Scientist: The target is a DUF5753 domain-containing protein from Frigoribacterium, possibly just one domain of it: MSSMESLESQVRALGLGHLNYVIGDPEASKPYALVIAKKAEIWTTFFVDERGLVEEQSVRTYGDQEAASADFIRLLRNMARIAEIDAELAARRRAAGQS

The starting binder is a nanobody, numbered sequentially along its chain: QVQLVESGGGLVQPGGSLRLSCAASGSISYMNIMGWYRQAPGKQRELVAHINIFGMKDYADSVKGRFTISRDNAKNTVYLQMNSLKPEDTAVYYCNERSLKQVDDDGDLVIEKESWGQGTQVTVSS

Where does it sit?

Colleague: Mainly along the target helix running from R74 to R94, which mixes hydrophobic residues such as I82 with charged ones such as D86, and beside target F47 and E55. All structures and effects here are predictions, with no binding measurements behind them. Each mutant is compared with the reference, the best design so far.

Scientist: What does G55R do in CDR2?

Colleague: It ranks far higher and becomes the reference. Glycine only grazes target Y32, whereas arginine lies against target Y32 and F47 and forms salt bridges with target E50 and E55. A long, positive side chain seems to suit this aromatic, acidic patch.

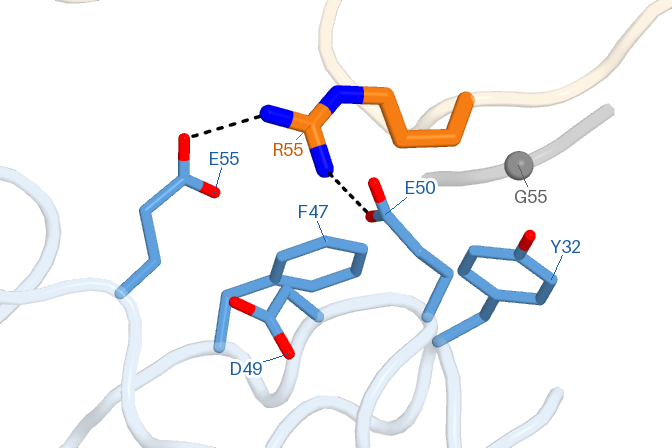
G55R near target Y32, F47, E50 and E55, with the old side chain gray, the new one orange and target residues blue. Dashes in these pictures mark polar contacts in a single prediction; a bond that most other predictions lack is treated as absent in the text.

Scientist: And N52S+G107D?

Colleague: That is predicted to be severely damaging, and no reliable pose emerges. In the reference, CDR2's N52 hydrogen-bonds to target D86, and the backbone of CDR3's G107 to target N78. Either substitution could be responsible.

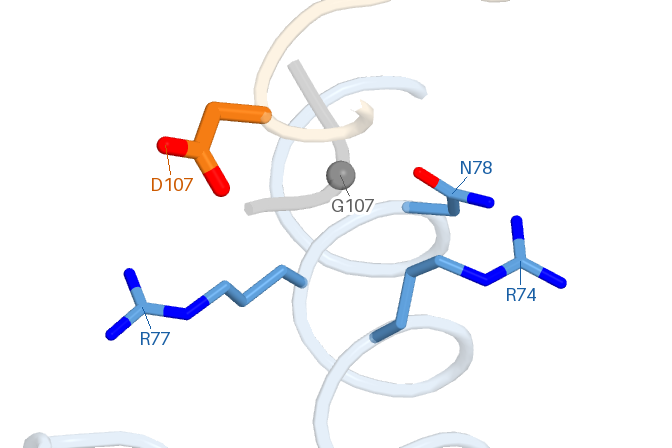
G107D with target R74, R77 and N78.

Scientist: How does I33V+L109T fare?

Colleague: It ranks much lower. In CDR1, valine keeps target I82 but loses I85. In CDR3, threonine gives up leucine's contacts with target N78 and R81, and the pose shifts. Both substitutions remove hydrophobic bulk, which may loosen the fit along the helix.

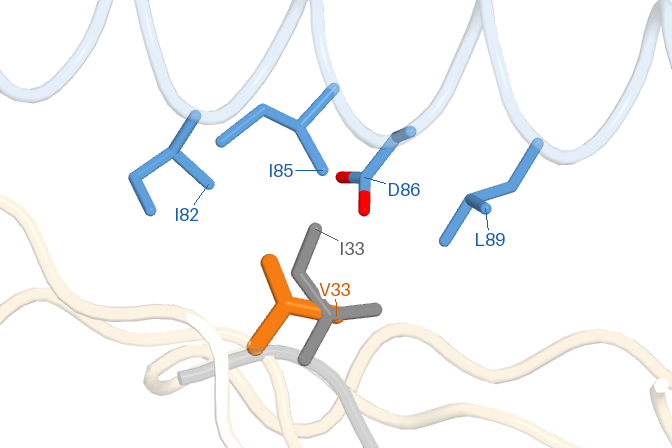
I33V with target I82, I85, D86 and L89.

Scientist: What about I111N in CDR3?

Colleague: It is computed to be strongly unfavorable. Isoleucine rests against target I85, while the asparagine mutant has no dependable pose. A polar amide is probably a poor partner for that hydrocarbon surface.

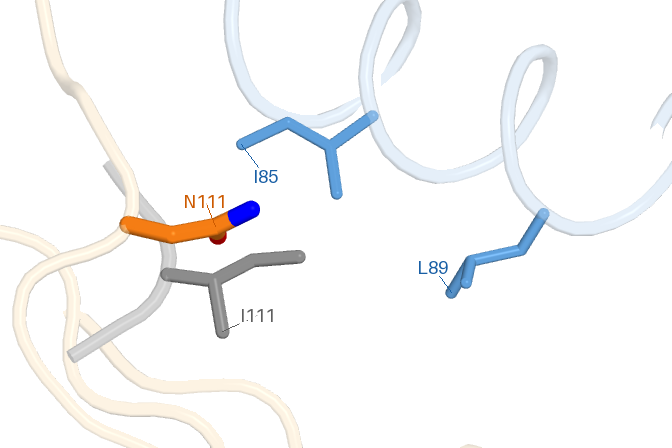
I111N with target I85 and L89.

Scientist: And I33Y+D58M?

Colleague: Far inferior by the score, again without a trustworthy pose. Binder I33 sits against target I82 and I85, while CDR2's D58 only brushes target A90. That makes the bulky tyrosine a suspect, but this pair cannot separate the two.

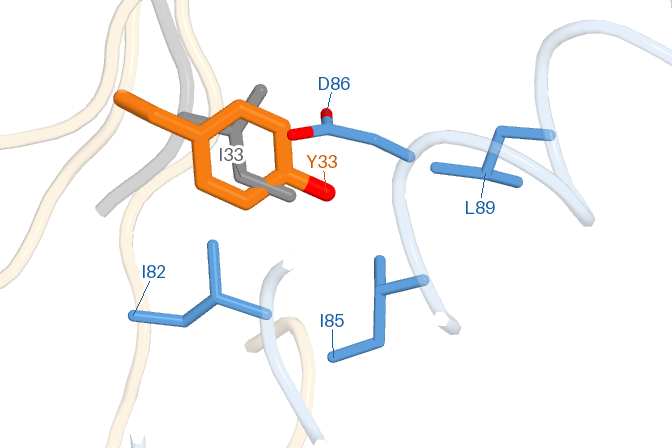
I33Y with target I82, I85, D86 and L89.

Scientist: What happens with S29F in CDR1?

Colleague: It ranks far lower. Neither serine nor phenylalanine touches the target consistently, so the contacts offer no explanation.

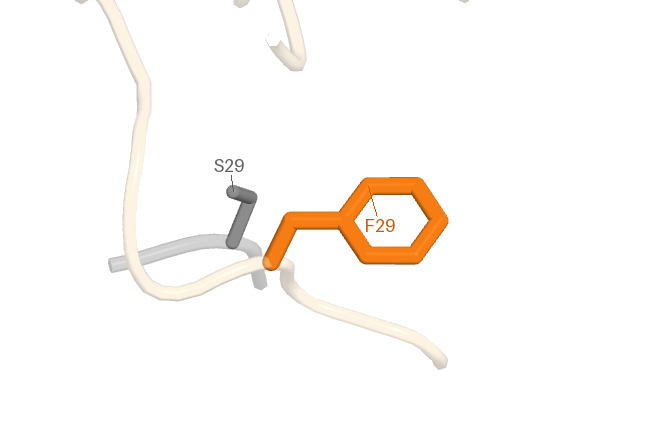
S29F, with no target residue close enough to draw.

Scientist: How about R55Y?

Colleague: The substitution is predicted to be very damaging. Tyrosine touches target Y32 and D49 and hydrogen-bonds to target E55, but both salt bridges disappear, as do CDR3 contacts with target N78 and I85. In this pose, the positive charge appears to matter.

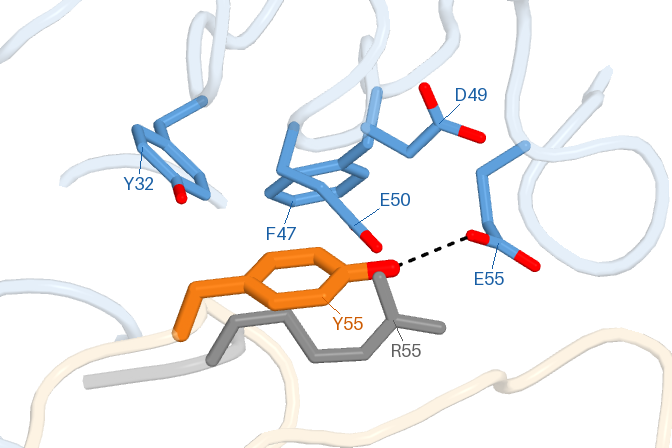
R55Y with target Y32, F47, D49, E50 and E55.

Scientist: What of M56N+D58N, both in CDR2?

Colleague: The pair is superior by the score and is the new reference. N56 only skims target M79 and A83, where methionine packs, but N58 settles against target A90. Binder I33 also gains target D86, and I111 gains L89. Removing an acid near D86 may help, though neither substitution is isolated.

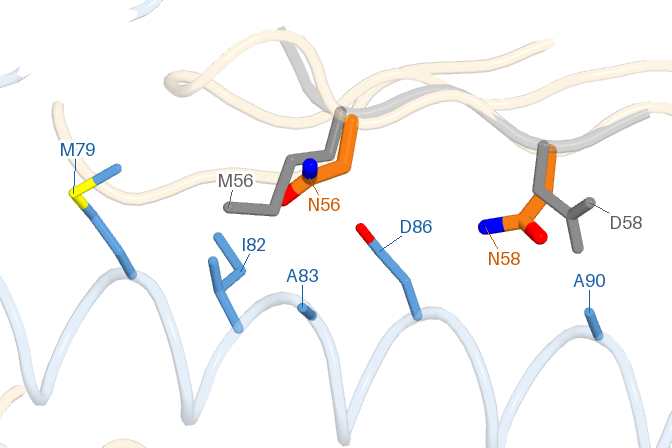
M56N+D58N with target M79, A83, D86 and A90.

Scientist: And G107D alone?

Colleague: It ranks lower. Aspartate forms a salt bridge with target R77, but binder D106 loses its own bridge to that arginine, and glycine's backbone hydrogen bond to target N78 goes. The new bridge apparently just replaces an existing one.

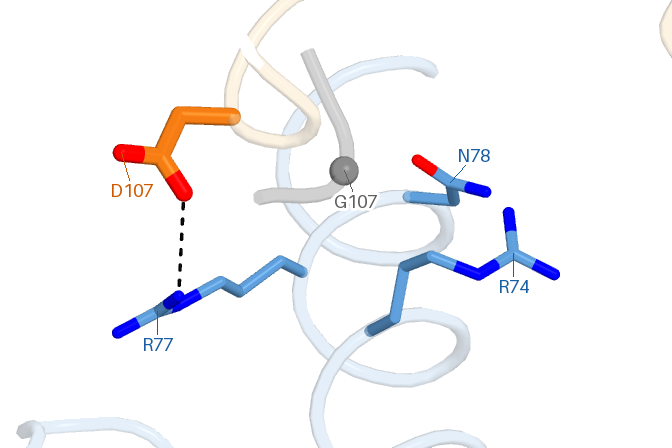
G107D with target R74, R77 and N78.

Scientist: What does R98Y+E114V do in CDR3?

Colleague: It is predicted to be tolerated, ranking about level, so the reference stays. Tyrosine keeps arginine's contact with target L89 and adds A96. Valine grazes target G97, where glutamate has no steady partner. New framework contacts with target R93 and R94 bring no net gain.

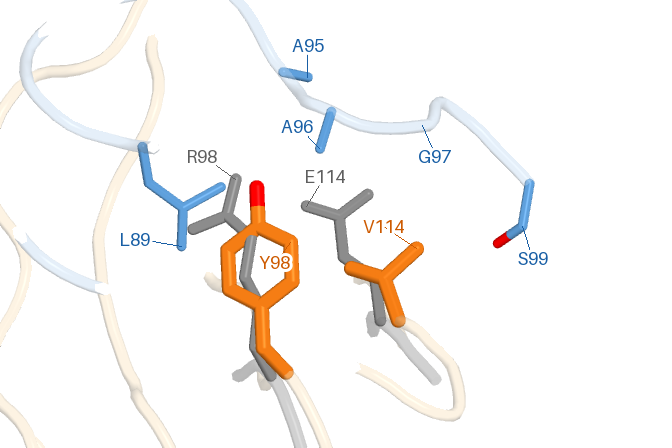
R98Y+E114V with target L89, A96 and G97.

Scientist: And S29F+G107D together?

Colleague: They are computed to be highly unfavorable. F29 still has no lasting target contact, and D107 again takes target R77 from binder D106. The drop exceeds that of G107D alone, suggesting that S29F adds its own cost.

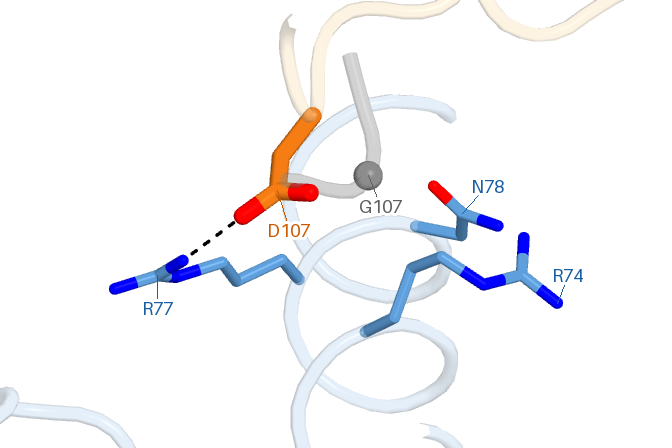
G107D with target R74, R77 and N78.

Scientist: How does R98I do?

Colleague: It is predicted to be advantageous and takes over as the reference. Isoleucine still meets target L89, while binder Y37 gains a hydrogen bond to target R93 and binder E114 a salt bridge with it. Removing a positive charge may let R93 approach. The tyrosine mutant removes that charge too, but lacks E114.

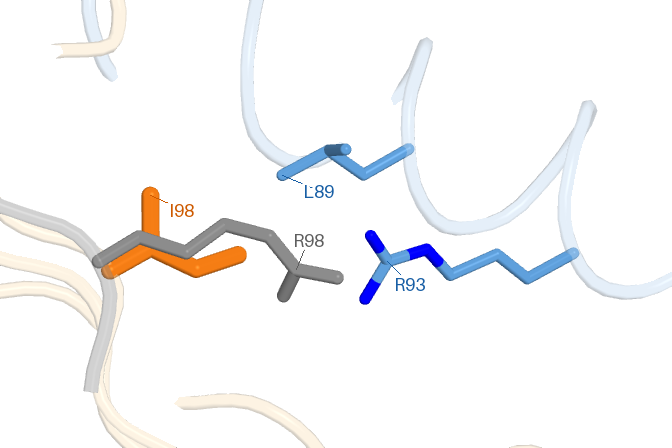
R98I with target L89 and R93.

Scientist: What about N56D?

Colleague: That mutant is inferior by the score. Both side chains lightly touch target A83 and D86, so the added negative charge plausibly repels D86. Binder Y30 also loses target S58.

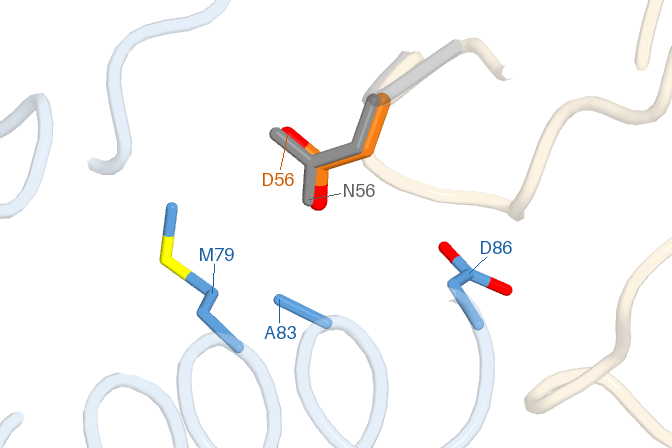
N56D with target M79, A83 and D86.

Scientist: And I33P?

Colleague: It ranks much lower. Isoleucine's packing against target I82 and D86 dwindles to a graze, and binder M31 and F54 lose target N78. Proline is shorter and may also distort the backbone.

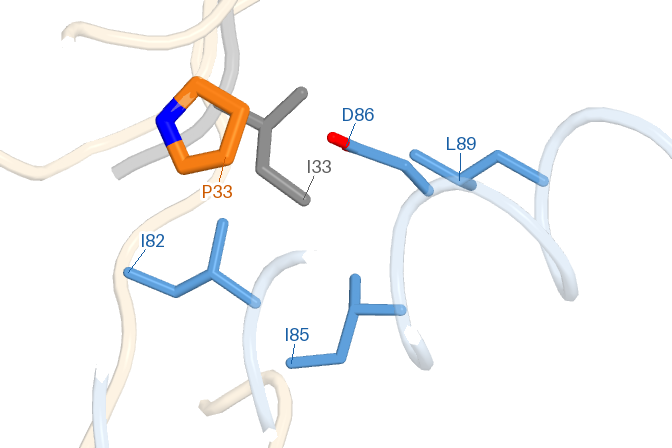
I33P with target I82, I85, D86 and L89.

Scientist: What about I33Y by itself?

Colleague: It is computed to be very unfavorable. Tyrosine hydrogen-bonds to target I82's backbone and to D86, and reaches I85 and L89. However, binder L47 and N58 lose target A90, and binder F54 loses N78. The large ring may gain its own contacts by displacing others.

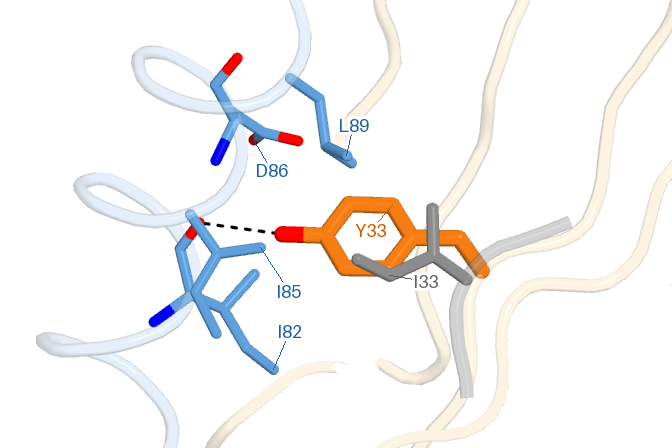
I33Y with target I82, I85, D86 and L89.

Scientist: And N96L at the base of CDR3?

Colleague: It ranks lower. Either residue makes only marginal contact with target R93, leaving the cause unclear.

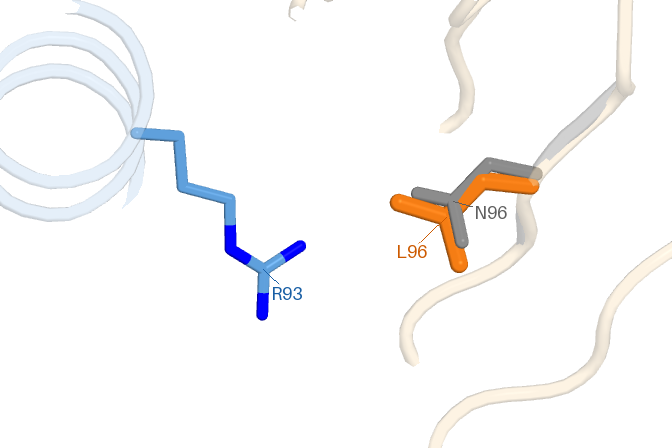
N96L with target R93.

Scientist: How does D105R+I111T fare in CDR3?

Colleague: By the score it is far inferior. Aspartate's light touch on target R74 and isoleucine's packing on target I85 and L89 both vanish. The pose shifts, and binder Y37 loses target R93. A polar residue at 111 is suspect, given I111N, but R105 could also be repelled by R74.

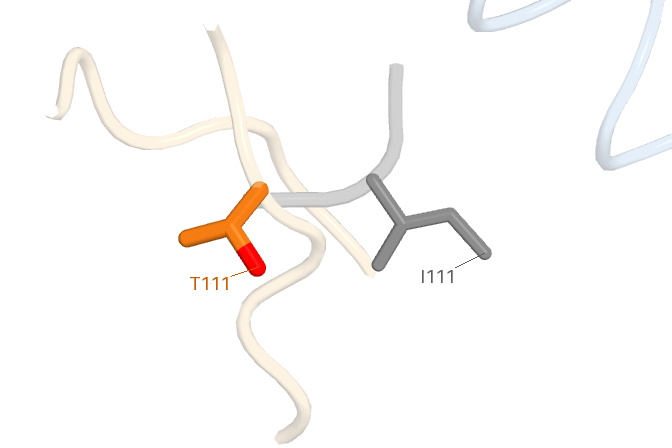
I111T, with the old binder laid onto the new pose and no target residue close enough to draw.

Scientist: What about F54I+Y59W in CDR2?

Colleague: This mutant ranks higher and becomes the reference. I54 keeps target M79 and I82, exchanging F47 and N78 for A83, while binder Y30 and M31 take up F47. W59 retains the backbone hydrogen bond to target R94, lies along A87 and A90, and hydrogen-bonds to D86. Binder R55 loses its bridges to target E50 and E55. Broader coverage of the helix may compensate, though the credit cannot be divided.

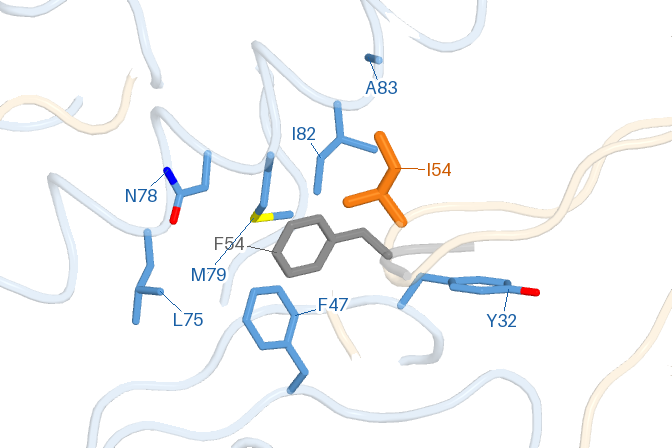
F54I with target F47, N78, M79, I82 and A83.

Scientist: Which design is best overall?

Colleague: The one carrying F54I+G55R+M56N+D58N+Y59W+R98I. It ranks far higher than the start, and its interface is predicted with confidence: QVQLVESGGGLVQPGGSLRLSCAASGSISYMNIMGWYRQAPGKQRELVAHINIIRNKNWADSVKGRFTISRDNAKNTVYLQMNSLKPEDTAVYYCNEISLKQVDDDGDLVIEKESWGQGTQVTVSS

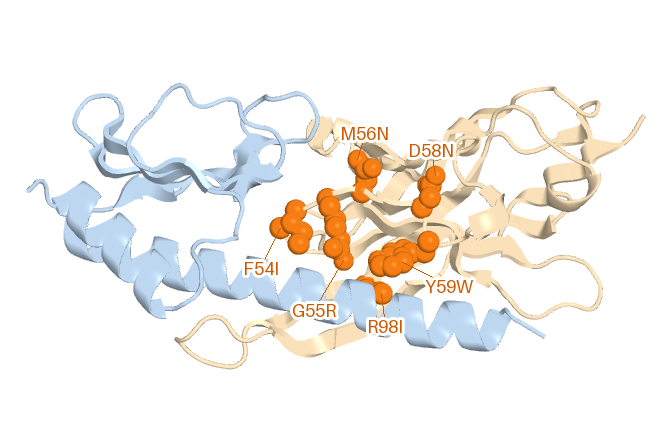
The final complex, target pale blue and binder pale orange, with side chains that differ from the start as orange spheres.

Scientist: So what does this target want from a binder?

Colleague: The predictions favor hydrophobic side chains along the helix: binder I33, I54, I98, L109 and I111 against target M79, I82, I85 and L89. Position 33 does best as isoleucine among the residues tried.

Around these, they favor polar partners. Target D86 takes hydrogen bonds from binder H50, N52 and W59, and target R93 pairs with binder Y37 and E114. Arginine is favored at binder 55, bridging target E50 and E55 in earlier poses and D86 in the final one. Glycine at binder 107 keeps the backbone bond to target N78.

They disfavor proline or tyrosine at binder 33, asparagine at 111, aspartate at 56 or 107, and, for unclear reasons, phenylalanine at 29 and leucine at 96. A new contact may bring no gain if it displaces existing ones.